# Shaping a nanobody interface against a DSBA-like thioredoxin domain protein

The target was a DSBA-like thioredoxin domain-containing protein from Bacteroidota, possibly represented here by a single domain. Its binding site comprised strands bearing both hydrophobic and polar side chains, together with nearby loops and a helical surface. The binder was a 118-residue nanobody. All structures and binding effects described here were computed, and none was measured.

Target sequence: MKLSIFMDTFNPVNSIDSFVNYYYSLQMHFLASDLLEKGLSQQQISEAILKAMKVGKSSGIEIRKHFMPIFSQRQNEIIKDCKLSSLGYGLVVMNADANLPVVGDFQVGMLTNFLADKF

Starting binder sequence: QWQLVESGGGLVQAGGSLRLSCTASGFTFSDYSFGWYRQTAGNEREWVAFIFTGGSTRYADSVKGRFTISRDNAKNTVYLQMNSLKPEDTAVYYCAAFSPDFDSPDHWGQGTPVTVSS

Computed backbone of the complex, before any changes:
């Protein structure tokens, strides 16, 4: 399946915000929709993104550095998607359905690594 | 309460033209992107065209060069100009509104039927 990514057109009134958002997007190497191929549904991905953004807000990180909502074209449809930093992607997987093996493996791996550093 | 109302469908001969309209109310029109979709009996709904909040457009390969999506933010209306119609364009056409905001719901119209006779 070929993926094409679309964003809204440039708004000159907000040119500095548009430039900053473009700069942050260059640092975002993950797509939330890649999780479809790991067994998540579109609804599960959307719910995980919402939870990840809440975690980001409560922890005080700057959301626009890590999450960029976009639309993606899959061959026969336009879907809601999100460009993600490495941290954004990790937060999405940490907040996805725990019944999925990819989610459980990621969560346990991250916690095992973190606890090894603290002890 | 939100609403999307499609109009402009009907019967047309192959090679003809129709213009579909989709009028929105109950939400901030300019915050939404819009798509046109179509469905034939016994098949899944098929994407036709998409227009983003900033006005850029995308089309399914089957309609490129024949169909044009546009929007008029002042009238809260999205259009689909359908030219060079073919019998395979026969379907119920749906308008849908999408926000990139994951908290905002999607909106779907009730559909307007289009029949293209040979």
């Amino acid at each position: 399946m070929k993926l094409s990514i679309f964003m809204d057109t440039f708004n000159p009134v907000n040119s500095i915000d548009s430039f900053v958002n473009y700069y942050y997007s260059l640092q975002m190497h993950f797509l939330a929709s890649d999780l479809l191929e790991k067994g998540l549904s579109q609804q599960q991905i959307s719910e995980a993104i919402l939870k990840a953004m809440k975690v980001g807000k409560s922890s005080g990180i700057e959301i626009r550095k890590h999450f960029m909502p976009i639309f993606s074209q899959r061959q026969n449809e336009i879907i809601k998607d999100c460009k993600l930093s490495s941290l954004g992607y990790g937060l999405v997987v940490m907040n996805a359905d725990a019944n999925l093996p990819v989610v459980g493996d990621f969560q346990v791996g991250m916690l095992t690594n973190f606890l090894a550093d603290k002890f | 309460q939100w609403q999307l109302v499609e109009s402009g469908g009907g019967l047309v001969q192959a090679g003809g033209s129709l213009r579909l309209s989709c009028t929105a109310s109950g939400f901030t029109f300019s915050d939404y992107s819009f798509g046109w979709y179509r469905q034939t009996a016994g098949n899944e709904r098929e994407w036709v065209a998409f227009i983003f909040t900033g006005g850029s457009t995308r089309y399914a390969d089957s309609v490129k060069g024949r169909f044009t999506i546009s929007r008029d933010n002042a009238k809260n209306t999205v259009y689909l100009q359908m030219n060079s119609l073919k019998p395979e364009d026969t379907a119920v056409y749906y308008c849908a509104a999408f926000s990139p905001d994951f908290d905002s719901p999607d909106h779907w119209g009730q559909g307007t039927p289009v029949t293209v006779s040979s």

Numbering is sequential along each chain rather than by an antibody convention. In the starting model, binder residues S33, F50, F52, F98 and P100, drawn from all three complementarity-determining regions (CDRs), surrounded target F71. The binder's framework W47 lay against target Q73, N76, E77 and I78, and its D106 formed a salt bridge with target K80.

Every replacement was made in the binder, starting from the best design so far, called the parent.

## Trial 1: T53A, G54A and F98P

Predicted affinity with T53A, G54A and F98P was essentially unaltered, and the parent was kept. CDR2 lost its hydrogen bonds to target D8 and T9, while P98 in CDR3 still met target F71. Elsewhere, contacts with target F6 and C82 were lost and one with L50 gained. The hydrogen bonds may have contributed little, or their loss may have been offset.

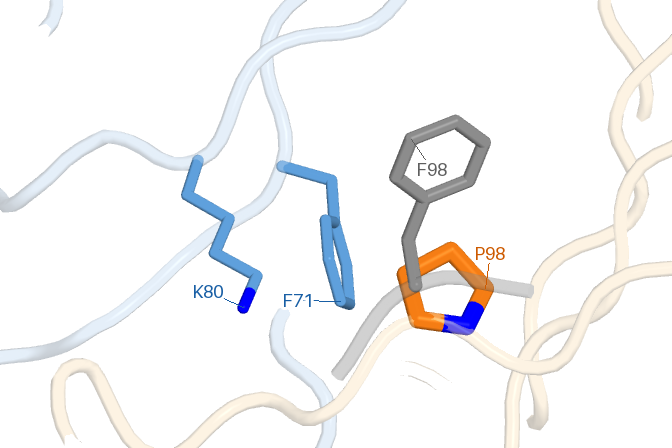
F98P beside target F71 and K80, with the old side chain gray, the new one orange and target residues blue. The close-ups each come from a single predicted structure, whose polar contacts are dashed; a bond that most other predictions lack is treated as absent in the text.

## Trial 2: S99R

S99R was predicted to render the binder far less potent and was discarded. S99 in CDR3 had made a backbone hydrogen bond to target K80. The much longer arginine may have been hard to accommodate in this version of the loop, but the variant could not be placed reliably.

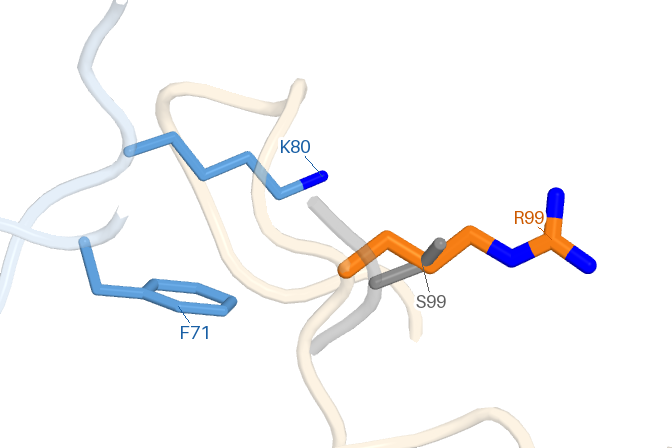
S99R overlaid on the parent's pose, near target F71 and K80.

## Trial 3: T53R, S56Y and R58W

The model suggested that T53R, S56Y and R58W left affinity far lower, so the parent remained. In CDR2, T53 had hydrogen-bonded to target D8, S56 had grazed target T9, and R58 had rested on target F6. Three bulky replacements may have crowded this edge of the site, although no dependable structure emerged.

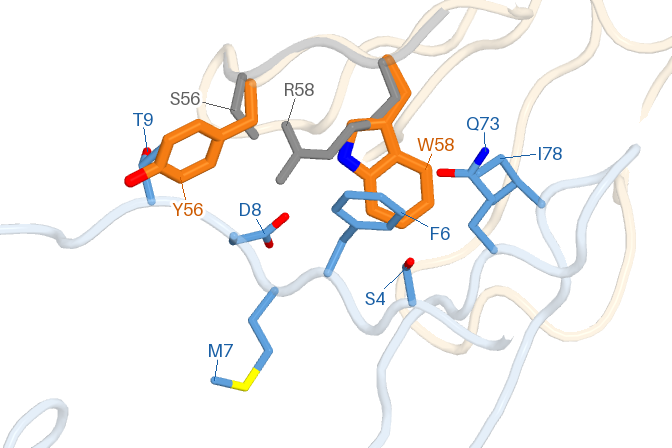
R58W and S56Y overlaid on the parent's pose, near target F6, D8, T9 and Q73.

## Trial 4: S104E

The binder bearing S104E was predicted to engage the target less tightly than the parent and was set aside. S104 in CDR3 had only brushed target K80. Glutamate can pair with lysine, but proximity alone does not ensure a salt bridge. The variant's binding geometry was uncertain, leaving the loss unexplained.

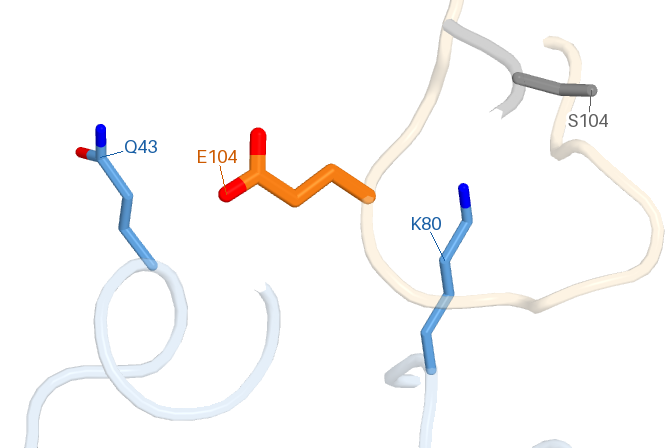
S104E overlaid on the parent's pose, near target Q43 and K80.

## Trial 5: R58F, P100F and D101Y

Predicted affinity with R58F, P100F and D101Y was severely compromised, and none was retained. Binder R58, P100 and D101 had touched target F6, F71 and, faintly, K80, respectively. Exchanging a rigid proline and a small acid for aromatic residues could have distorted CDR3, but there was no reliable complex to inspect.

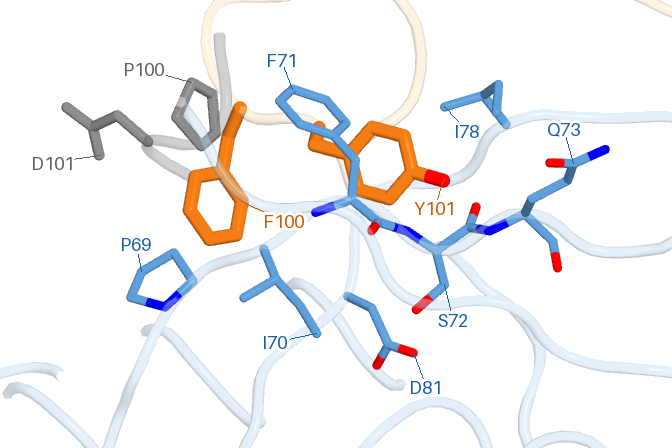
P100F and D101Y overlaid on the parent's pose, near target P69, I70 and F71.

## Trial 6: F50E, F52W and F102H

F50E, F52W and F102H were predicted to make binding far weaker and were dropped. Binder F50 and F52 had flanked target F71, while binder F102 had lain among target S46, I49, P69 and K80 to C82. A charge in place of F50 seemed poorly suited to that hydrophobic setting, but the variant's placement was uncertain and no replacement was tested alone.

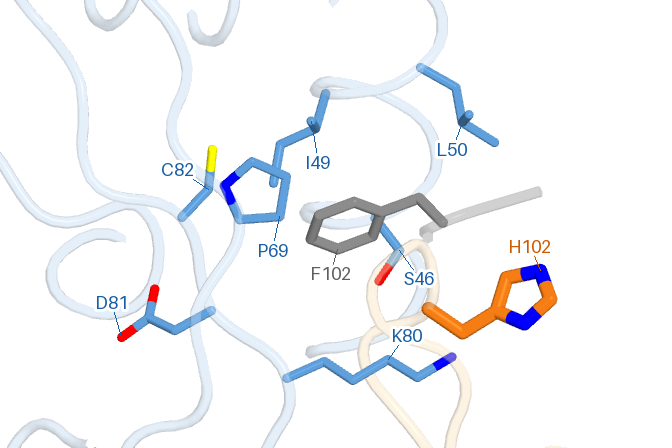
F102H overlaid on the parent's pose, among target S46, I49, P69 and C82.

## Trial 7: S33A, S99R and F102P

The model suggested that S33A, S99R and F102P left affinity higher than before, and this variant became the parent. A33 in CDR1 stayed against target F71, and binder R99 preserved the backbone hydrogen bond to target K80. Binder P102 exchanged the phenylalanine's contacts for the target's helical L50 and M53, while binder P100 gained target I70.

S99R had been strongly unfavorable alone, so its effect depended on its companions. Proline may have set CDR3 in a shape that accommodated arginine, although S33A could also have contributed.

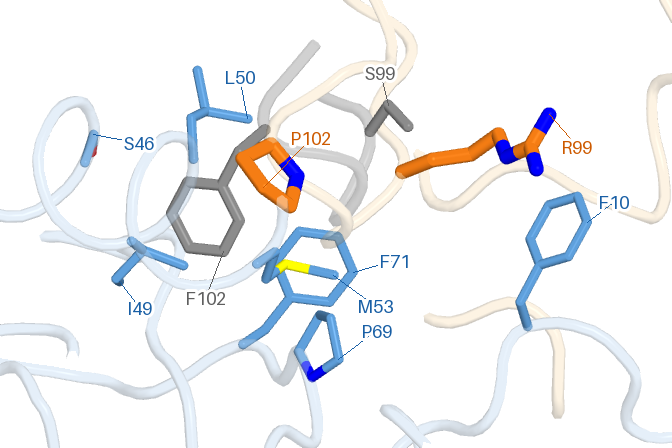
F102P and S99R with target I49, L50, M53, P69 and F71.

## Trial 8: F50Y, R58I and P100N

The binder bearing F50Y, R58I and P100N was predicted to engage the target far less tightly, and the parent stood. Binder F50 had contacted target F71 and I78, binder P100 had covered target P69 to F71, and binder R58 had made only glancing contacts. Adding polar groups to the hydrophobic center may have been costly, though the variant lacked a trustworthy pose.

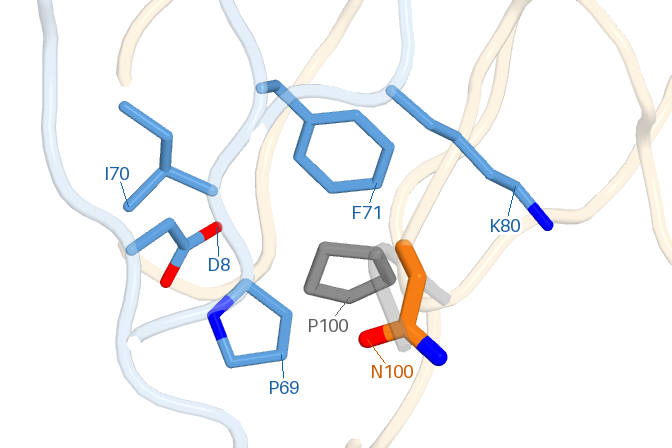
P100N overlaid on the parent's pose, near target P69, I70 and F71.

## Trial 9: F98L

Predicted affinity with F98L improved, and the replacement was carried forward. Both side chains at this CDR3 position lay against target F71, so the contacts alone did not explain the gain. Leucine, still hydrophobic but smaller, may have fitted more comfortably among the surrounding rings.

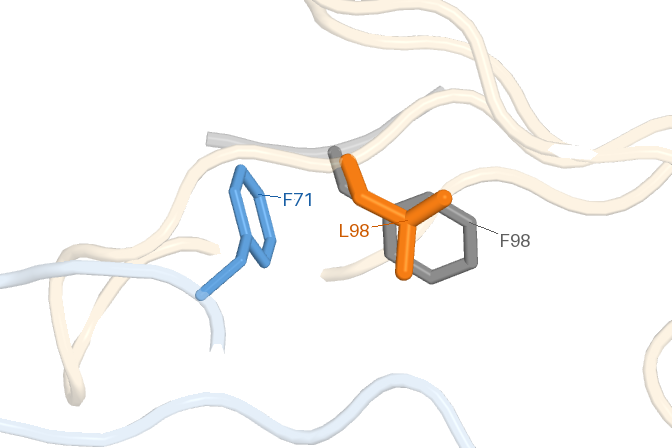
F98L beside target F71.

## Trial 10: G54D

G54D was predicted to render the binder far less potent, and the parent was retained. Neither residue at this CDR2 position made a persistent target contact, yet the binder shifted on the target. Glycine permits unusual backbone angles, so replacing it may have acted indirectly through loop shape in this parent.

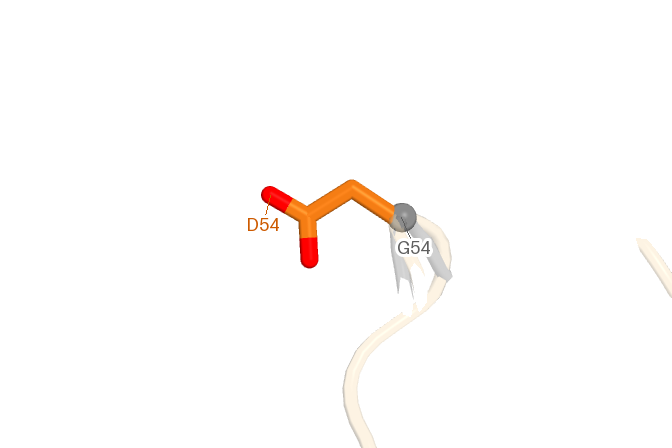
G54D with the old binder overlaid on the new pose and no target residue close enough to be drawn.

## Trial 11: G54D, R58T and P105N

The model suggested that G54D, R58T and P105N raised affinity, and all three entered the parent. Whereas binder R58 had leaned on target F6, T58 met target Q73 and hydrogen-bonded to it, a natural pairing for a short hydroxyl side chain and an amide. Binder positions 54 and 105 still lacked lasting target contacts, but binder S104 gained a hydrogen bond to target K80.

Removing the neighboring proline may have let that serine reposition. The credit could not be divided, and G54D may merely have been tolerated in its new setting.

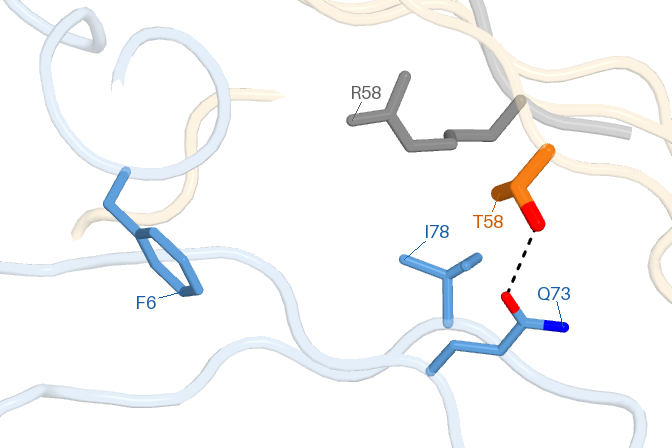
R58T with target F6, Q73 and I78.

## Trial 12: R99Q

The binder bearing R99Q was predicted to engage the target about as tightly as the parent, which kept R99. Glutamine preserved the backbone hydrogen bond to target K80, suggesting that arginine's positive charge was dispensable here.

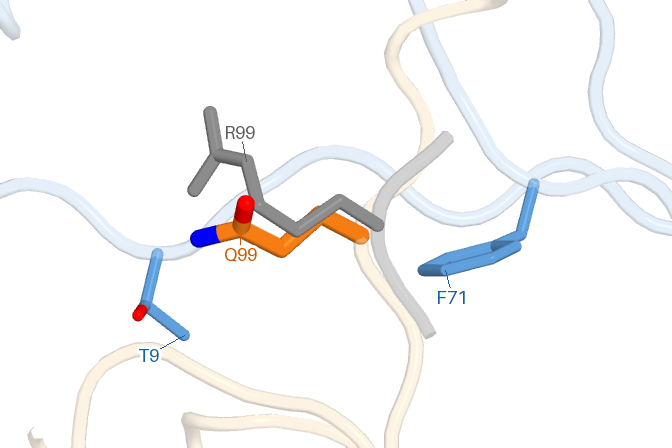
R99Q near target T9 and F71.

## Trial 13: R99A, P100V and P102F

Predicted affinity with R99A, P100V and P102F fell sharply, and the set was rejected. Binder A99 and V100 kept their predecessors' contacts, and F102 reached more of the target than proline had, adding target S46 and K80 to C82. However, binder D101, D103 and S104 lost interactions with target P69, L50 and K80, respectively. The two prolines may have been holding their neighbors in place.

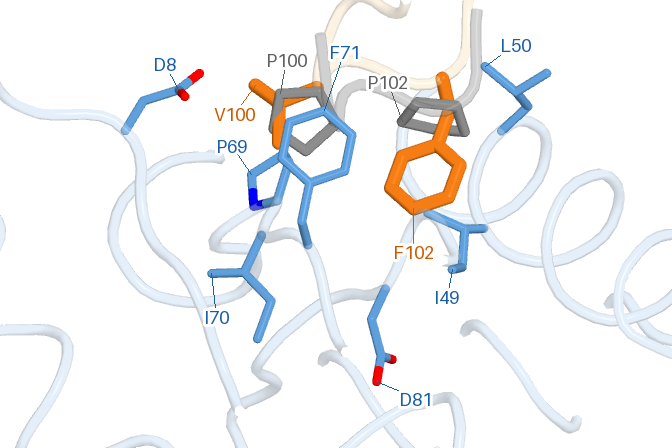
P102F and P100V with target I49, L50, P69, I70 and F71.

## Trial 14: D31T, L98V and D106Q

D31T, L98V and D106Q were predicted to make the binder far less potent and were not adopted. Binder V98 still touched target F71, but T31 in CDR1 lost a faint contact with target N11, and binder Q106 lost the salt bridge to target K80. Binder D101 traded its contact with target P69 for a backbone hydrogen bond to that lysine. Losing the charge pair was a plausible cause, though it was not isolated.

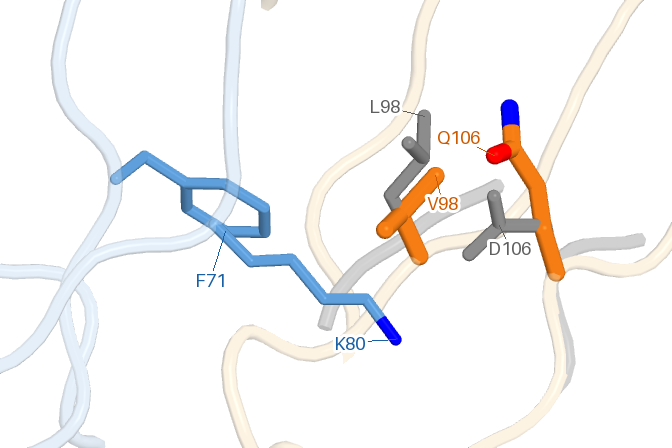
L98V and D106Q with target F71 and K80.

## Trial 15: T58W, L98Y and R99E

The model suggested that T58W, L98Y and R99E left affinity far lower, so the parent was unchanged. Binder T58 had hydrogen-bonded to target Q73, while L98 and R99 in CDR3 had engaged target F71 and K80. Larger rings or the charge reversal could have disrupted this arrangement, but the variant could not be positioned with confidence.

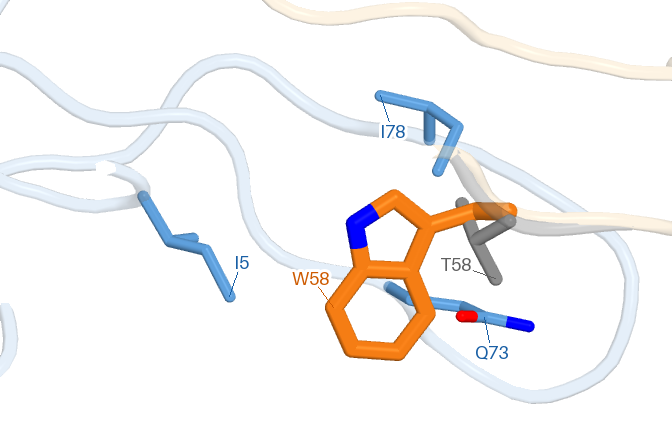
T58W overlaid on the parent's pose, near target I5, Q73 and I78.

## Trial 16: D54S, R99N and P102W

The binder bearing D54S, R99N and P102W was predicted to engage the target far less tightly and was discarded. Binder S54 skimmed target D8, N99 kept its backbone bond, and W102 spread across target S46, I49, M53, P69 and K80 to C82.

The rest of CDR3 changed partners. Its D101 left target P69 for a backbone bond to target K80, its D103 left target L50 for a salt bridge with target K57, and its S104 lost a backbone bond to target K80. As in trial 13, a large ring may have gained contacts at the expense of the loop's overall fit.

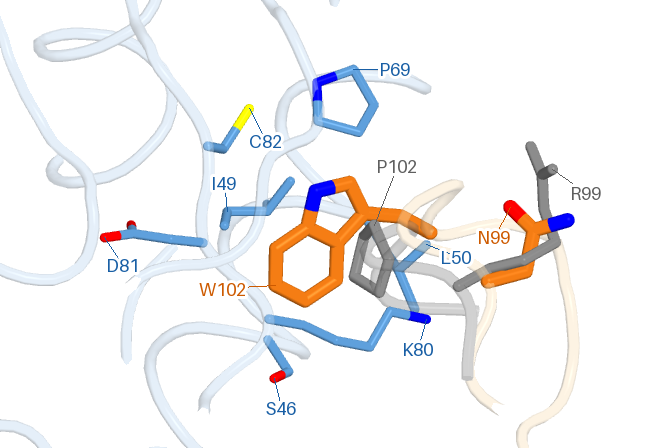
P102W and R99N with target S46, I49, L50, P69 and K80.

## Trial 17: D54S, T58A and P100V

Predicted affinity with D54S, T58A and P100V was compromised, and the parent was kept. Binder position 54 remained without a stable contact, while A58 touched target F6 instead of bonding to target Q73. Binder V100 retained the proline's contacts, but neighboring D101 lost target P69. Either the missing hydroxyl or a looser CDR3 could have accounted for the decline.

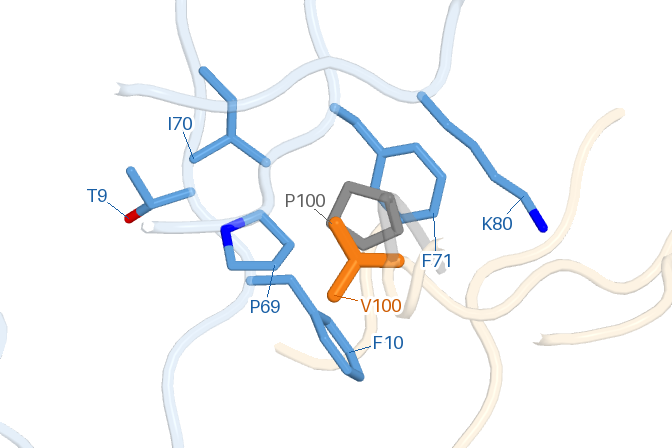
P100V with target P69, I70, F71 and K80.

## Trial 18: A33S, T58R and R99N

A33S, T58R and R99N were predicted to render the binder less potent and were not carried forward. Binder S33 added a hydrogen bond to target D8, and binder N99 added contact with target F10. However, binder R58 returned from target Q73 to F6, binder D101 lost target P69, and binder S104 lost its hydrogen bonding to target K80. The gains apparently did not repay the losses.

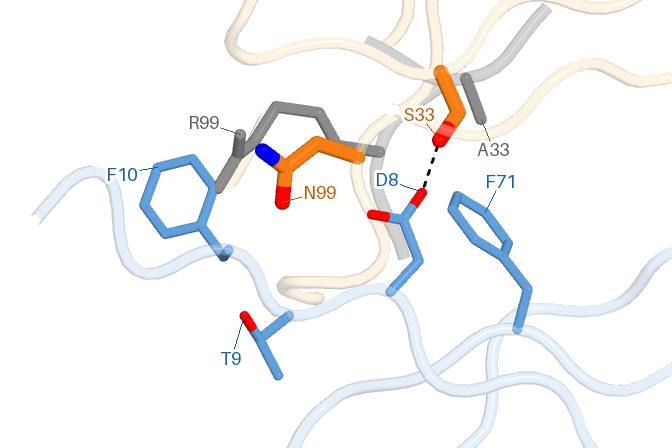
R99N and A33S with target D8, T9, F10 and F71.

## The final design and what the target favors

The best design was the one from trial 11, carrying S33A, G54D, R58T, F98L, S99R, F102P and P105N. Its interface was modelled with confidence, and its predicted binding was far stronger than that of the starting nanobody.

Final binder sequence: QWQLVESGGGLVQAGGSLRLSCTASGFTFSDYAFGWYRQTAGNEREWVAFIFTDGSTTYADSVKGRFTISRDNAKNTVYLQMNSLKPEDTAVYYCAALRPDPDSNDHWGQGTPVTVSS

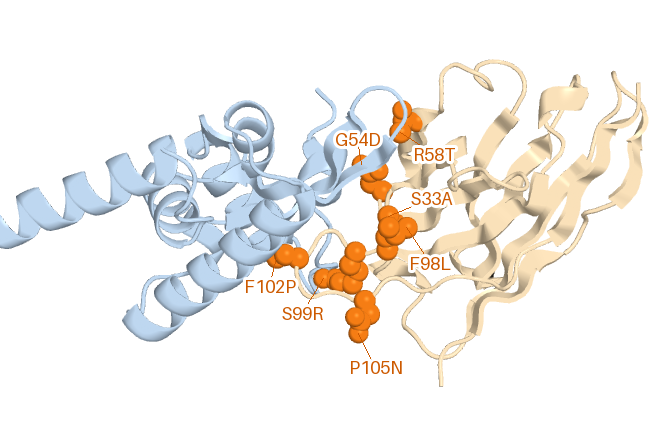
The whole final complex, with the target pale blue, the binder pale orange and side chains that differ from the start as orange spheres.

The predictions favored a hydrophobic enclosure for target F71, built from binder A33, F50, F52, L98 and P100, with W47 covering the adjacent target surface around I78. Leucine was preferred to phenylalanine at binder position 98, the only gain traced to a single replacement. Designs with proline at binder position 102, against target I49, L50 and P69, fared better than those with aromatic residues there.

Around this center, the favored polar arrangement joined binder T58 to target Q73 and held target K80 through a backbone bond from binder residue 99, hydrogen bonding from binder S104 and a salt bridge from binder D106. Arginine and glutamine served about equally at position 99 in the final loop.

The predictions argued against glutamate at binder position 104 and, on the less direct evidence of combined replacements, against polar groups at 50 or 100, bulky residues at 58, removal of the prolines at 100 and 102, and loss of the charge at 106. Overall, they favored a well-fitted CDR3 over more contacts from any one side chain, and they accepted S99R and G54D only alongside other replacements.